A nanobody against the sulfur reduction protein DsrE

We began with a 123-residue nanobody seated against a mostly loop-built surface of DsrE, a sulfur reduction protein from Euzebya. Nothing was tested at the bench: the structures and all effects on binding were computed.

The target sequence: MRTTVLLSAGDCWPLHLSALLSQKGEEVTVVLLDRGADLARPAHPSNDRVATALAAGAAVLVDTDALRRRGIPPTAVADGIKPTDIPSVGDLLVDATDKAVWL

The starting nanobody: EVQLVESGGGLVQPGGSLRLSCAASGFTESGSYIIGWVRRAPGKGEELVAYLDTGSGLTWYADSVKGRFTISADISKNTAYLQMNSLRVEDTAVYYCARNSGGLTYSNALVYWGQGTLVTVSS

Modelled complex:
């Protein structure tokens, strides 16, 4: 199952959920939007939920307009997170997603 | 040997335009890469002004230049460009072309840098 998690509230718990779903064999993509773009900054190693999700096999994307609004250049985004834009997220949802959740 | 060479800098009046070029050579990886333009003004740190992912076509611009600068690439010539319009005195800086390694390992970090080209905006 291909699951897309739209993460806009900035809380970390959906990354933990995404790691669990990936470990159970789902194809998970996390998209960081709005306040969620703050999670794209490099994290403290002892609490790096993005790295945990990536290691579990989830893909992590971040909206570049959200990055700009929050003052984060795309070259300062943590390793493994891929910049994207809203039209591409739309294509992902239409063409490559079986289930979407917005958190 | 990997090399990036910038050109097109010079002196221009406020409101004028310049086009910077970045010629790349020595990169052996096929596939997409990230290229950016970074500027350093006297007494200031580095500022990423434009970013292009050649695979997806995704661009990003700093708020200070959005609407005035355009990044592009001609893959067949291994050359990237920065079109700078409506130039202001505060755009005066050394402009560097920079890119990631490209290829299979994705990284947002710009690790290869050119020598820089000076842009001076002055009346």
């Amino acid at each position: 199952m291909r699951t897309t998690v739209l993460l806009s509230a900035g809380d970390c718990w959906p990354l933990h959920l995404s790691a669990l779903l990936s470990q159970k064999g789902e194809e998970v993509t996390v998209v960081l939007l709005d306040r969620g773009a703050d999670l794209a900054r490099p994290a403290h190693p002892s609490n790096d939920r993005v790295a945990t999700a990536l290691a579990a096999g989830a893909a992590v994307l971040v909206d570049t307009d959200a990055l700009r609004r929050r003052g984060i250049p795309p070259t300062a985004v943590a390793d493994g997170i891929k910049p994207t834009d809203i039209p591409s997220v739309g294509d992902l949802l239409v063409d490559a997603t079986d289930k979407a959740v917005w958190l | 040997e990997v090399q990036l060479v910038e050109s097109g800098g010079g002196l221009v009046q406020p409101g004028g335009s310049l086009r910077l070029s970045c010629a790349a050579s020595g990169f052996t990886e096929s596939g997409s890469y990230i290229i950016g333009w970074v500027r350093r003004a006297p007494g200031k740190g580095e500022e990423l002004v434009a970013y292009l992912d050649t695979g997806s076509g995704l661009t990003w611009y700093a708020d200070s230049v959005k609407g005035r600068f355009t990044i592009s690439a001609d893959i067949s010539k291994n050359t990237a460009y920065l079109q700078m319009n409506s130039l202001r005195v505060e755009d005066t800086a050394v402009y560097y072309c920079a890119r990631n390694s490209g290829g299979l390992t994705y990284s947002n970090a710009l690790v290869y840098w050119g020598q820089g080209t000076l842009v001076t905006v002055s009346s």

Residues were numbered sequentially along each chain, with no antibody scheme. The binder's framework residue L48 and CDR2 residues Y51 and W60 gathered around the target's P73, P74 and T75, while its L58 lay along target P83 to D85. From CDR3, Y106 met target K82 and P83, and N108 and L110 met target T75. Binder D63 formed a salt bridge with target R68, which also had the like charge of binder K66 nearby. Each step made one substitution in the running best.

1. What A109K did, basically, was boost predicted binding. Neither alanine nor lysine at this CDR3 position held a steady contact with the target, so the contacts did not explain the gain. The lysine was carried forward.

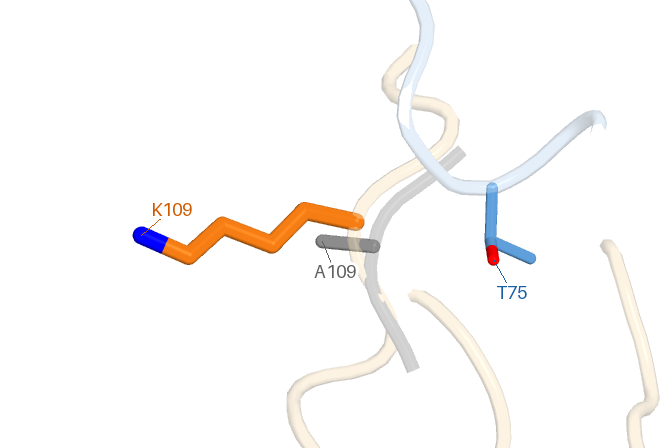
A109K near target T75, with the old side chain in gray, the new one in orange and the target in blue. In every panel, a dashed line is a polar contact in that particular model; the description keeps to bonds found in a majority of the models.

2. Upon L104G, the complex was predicted to form more readily. This CDR3 position had no lasting contact with the target before or after. Glycine may have let the loop bend more comfortably, though that was only an inference. The substitution joined A109K in the running best.

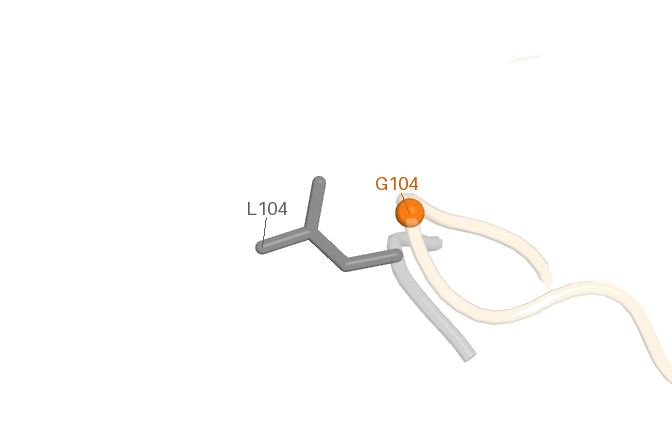
L104G, with no target residue close enough to be drawn.

3. Carrying Y51R, the nanobody was expected to be a far weaker binder than the running best. The CDR2 tyrosine had rested on target P74 and T75, and with arginine the binder could not be placed reliably. Aromatic rings pack well against proline, and a flexible, charged chain was presumably a poor replacement. Y51 stayed.

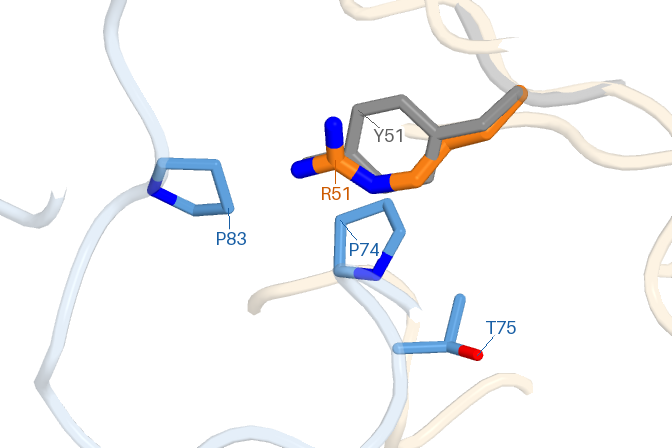
Y51R overlaid on the earlier pose, with target P74, T75 and P83.

4. So, the L110Q variant versus the running best: the variant was predicted to bind much more weakly. This CDR3 leucine had leaned on target T75, whereas the variant found no convincing position. Threonine offers a methyl group for nonpolar packing, which a polar amide probably served less well. The substitution was dropped.

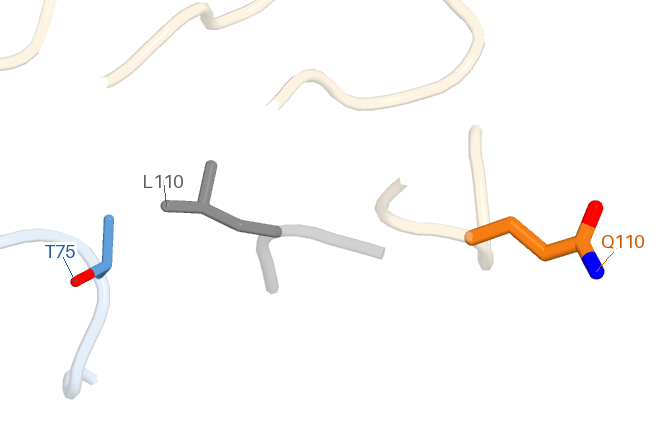
L110Q overlaid on the earlier pose, with target T75.

5. Our calculations indicated that L110W strongly disfavored complex formation. Leucine's contact with target T75 again gave way to an uncertain arrangement. Tryptophan is hydrophobic but much bulkier, so together with glutamine it suggested that both size and polarity mattered here. L110 remained.

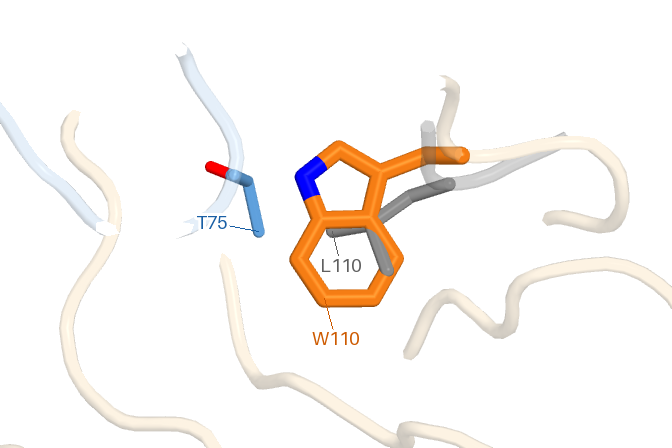
L110W overlaid on the earlier pose, beside target T75.

6. What L58N did, basically, was sharply reduce predicted binding. The CDR2 leucine had covered target P83, T84 and D85, a short stretch of strand running into a loop. Asparagine gave no dependable complex despite its similar size, which pointed to a need for nonpolar surface. Leucine was kept.

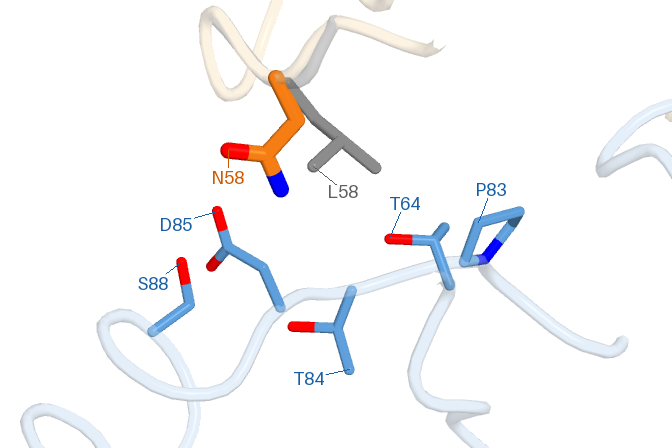
L58N overlaid on the earlier pose, with target T64, P83, T84, D85 and S88.

7. Upon L58G, the modelled complex formed far less readily. Glycine removed the side chain that had lain against target P83 to D85, and no clear binding mode emerged. Lost packing was the likely cause, perhaps with a looser CDR2 backbone. The running best stood.

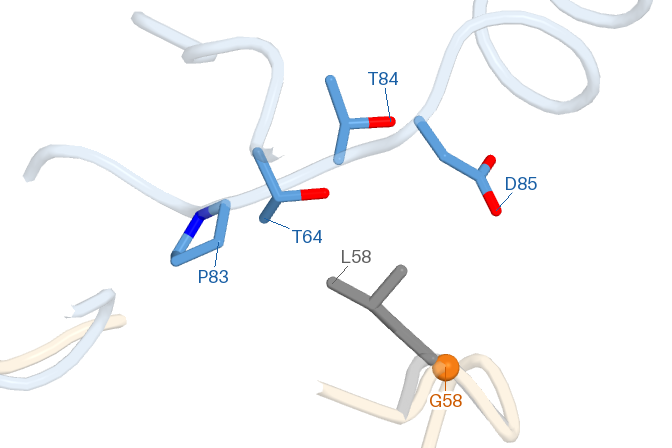
L58G overlaid on the earlier pose, with target T64 and P83 to D85.

8. Carrying Y51T, the design was predicted to be a much weaker binder than the running best. Its placement on the target became unreliable. Threonine kept a hydroxyl group but probably lacked the reach and flat face with which tyrosine had covered target P74 and T75. Tyrosine was retained.

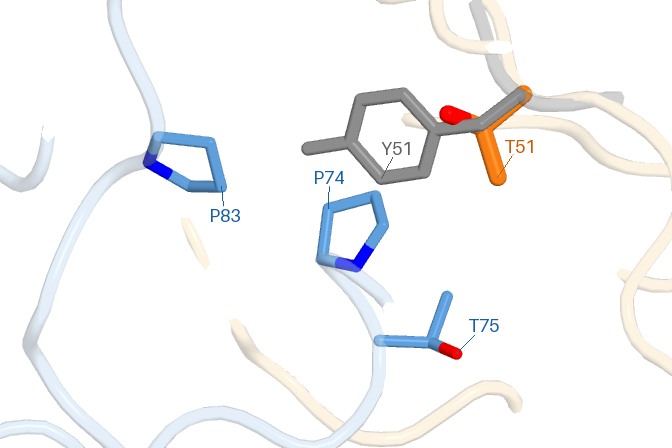
Y51T overlaid on the earlier pose, with target P74, T75 and P83.

9. So, the K109S variant versus the running best: the variant bound far more weakly in the calculations. The CDR3 lysine had no regular partner on the target, yet serine left the whole complex in doubt. The contacts offered no explanation, particularly since the similarly small alanine had allowed a defined interface at the start. K109 stayed.

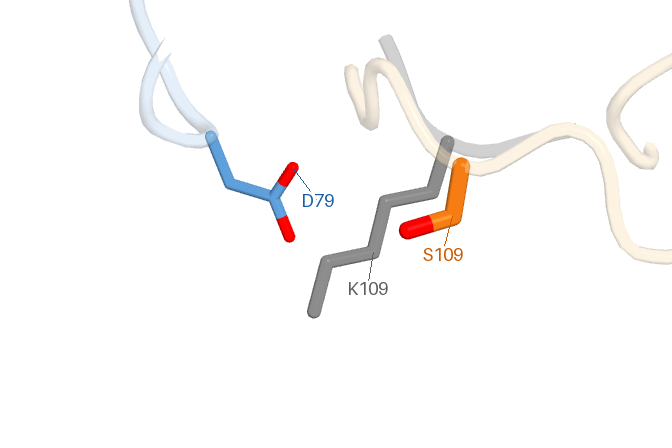
K109S, with target D79.

10. Our calculations indicated that L58I was roughly neutral toward complex formation. Isoleucine preserved the packing on target P83 to D85 and also reached target T64. Elsewhere, binder Y51 and D53 picked up target P83 and binder W60 picked up target T64, while the backbone of binder Y61 lost a hydrogen bond to target R68. A nonpolar side chain of the same size apparently did the same job, and the added contacts brought no clear advantage. The running best kept leucine.

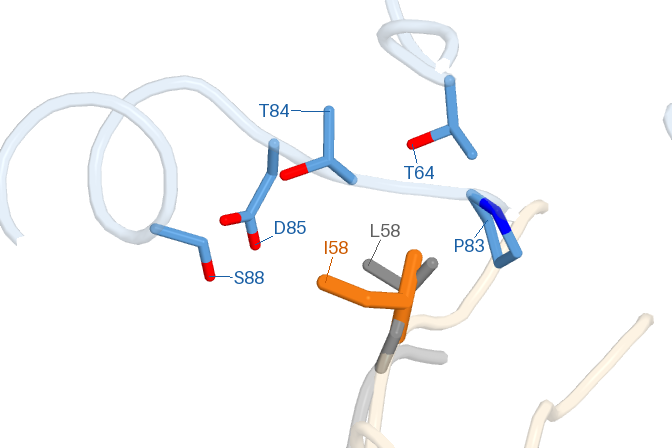
L58I, with target T64, P83, T84, D85 and S88.

11. What L58R did, basically, was cut predicted binding severely. Arginine might in principle have paired with target D85, but no trustworthy complex replaced the one in which leucine covered target P83 to D85. A long, charged side chain seemed ill suited to this packing site, and it was set aside.

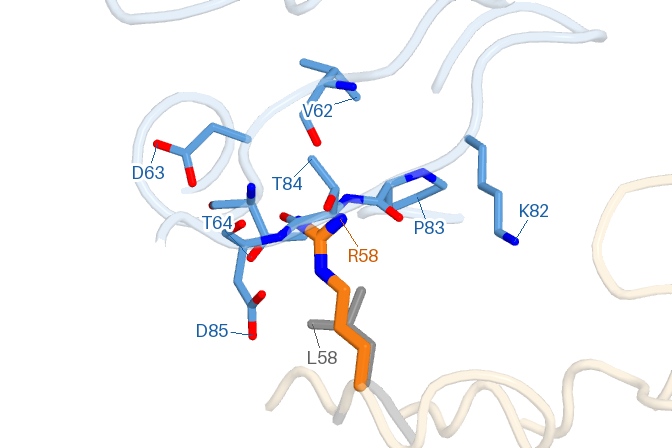
L58R overlaid on the earlier pose, with target V62 to T64 and K82 to D85.

12. Upon Y51L, the complex was computed to form much less readily. With leucine replacing the ring that had lain on target P74 and T75, the binder's position was uncertain. Alongside arginine and threonine, this suggested that tyrosine's shape mattered and that hydrophobicity alone was not enough. Y51 remained.

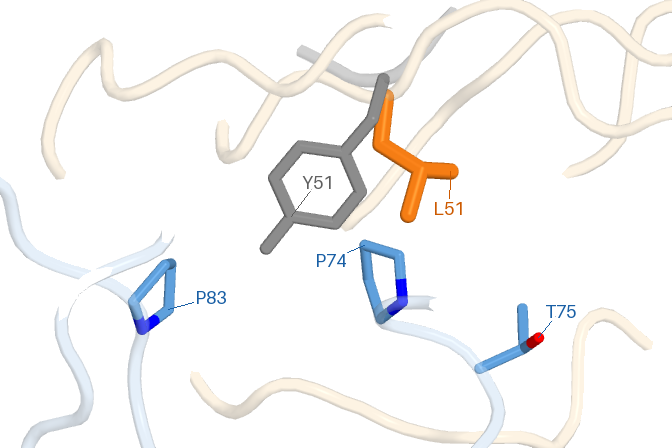
Y51L, with target P74, T75 and P83.

13. Carrying L58T, the nanobody was expected to bind far more weakly than the running best. Leucine's fit along target P83 to D85 gave way to a poorly defined complex. Threonine is branched like the tolerated isoleucine but smaller and more polar, so it probably supplied too little nonpolar bulk. It was not kept.

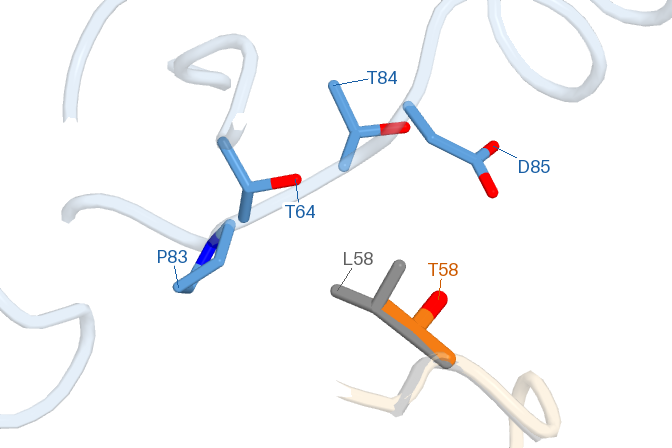
L58T overlaid on the earlier pose, with target T64 and P83 to D85.

14. So, the Y106R variant versus the running best: the variant was predicted to bind tighter. The CDR3 tyrosine had rested against target I81, K82 and P83. Arginine lay against target G80 and K82 instead, and its backbone hydrogen-bonded to that of G80. Binder N108 also gained a hydrogen bond to the backbone of target V77. A closer fit between the loops may have outweighed placing a positive charge near target K82. R106 entered the running best.

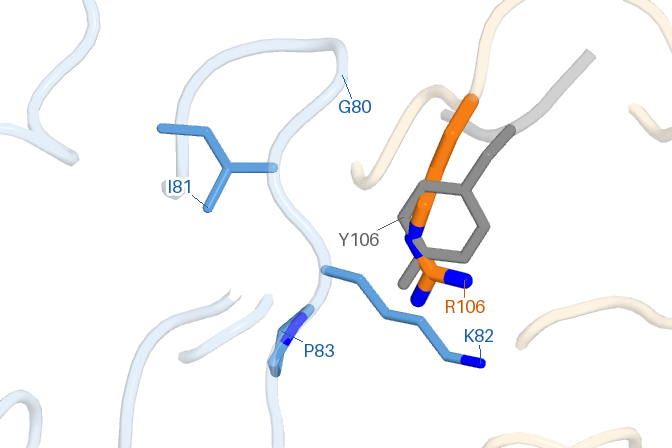
Y106R, with target G80, I81, K82 and P83.

15. Our calculations indicated that N108G heavily disfavored complex formation. This CDR3 asparagine had touched target T75 and hydrogen-bonded to the target backbone at V77, A78 and I81. Glycine has no side chain for such bonds, and the variant lacked a credible placement, suggesting that the amide had anchored CDR3. N108 stayed.

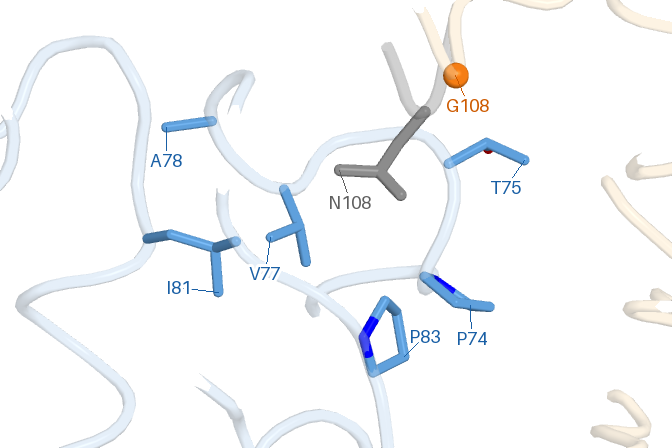
N108G overlaid on the earlier pose, with target residues including T75, V77, A78 and I81.

16. What E29L did, basically, was improve predicted binding. It exchanged a negative charge in CDR1 for a nonpolar side chain, and neither residue was in sustained contact with the target. Binder N108 gained packing against target V77, but the contacts showed no direct link to the substitution. L29 was carried forward.

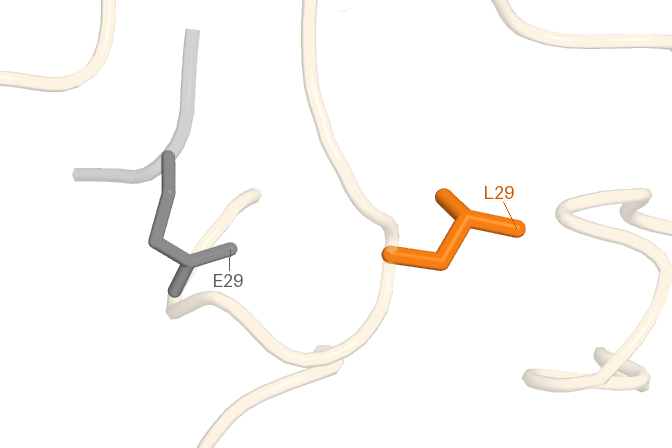
E29L, with the old binder laid onto the new pose and no target residue close enough to be drawn.

The best design overall combined E29L, L104G, Y106R and A109K. It was predicted to bind far better than the starting nanobody, and its interface was modelled with confidence.

Its sequence: EVQLVESGGGLVQPGGSLRLSCAASGFTLSGSYIIGWVRRAPGKGEELVAYLDTGSGLTWYADSVKGRFTISADISKNTAYLQMNSLRVEDTAVYYCARNSGGGTRSNKLVYWGQGTLVTVSS

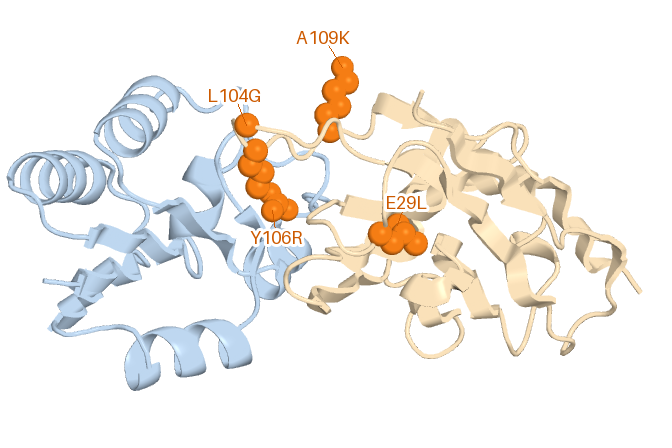
The whole final complex, with the target in pale blue, the binder in pale orange and the side chains that differ from the start as orange spheres.

So what did this target want from a binder? The predictions favored well-fitted packing against its prolines and threonines: binder tyrosine at 51 over target P74 and T75, leucine or isoleucine at 58 along target P83 to D85, and leucine at 110 against target T75. They also favored hydrogen bonds to the target backbone between V77 and I81, supplied by the side chain of binder N108 and the backbone of binder R106. Binder L48, W60, Y61, D63 and S107 contributed to the final interface too, but were never varied.

Away from the steady contacts, the predictions preferred binder L29, G104 and K109, for reasons that remained unclear. They argued against serine at binder position 109, losing the ring at 51, small, polar or charged residues at 58, a polar or oversized residue at 110, and removing the amide at 108.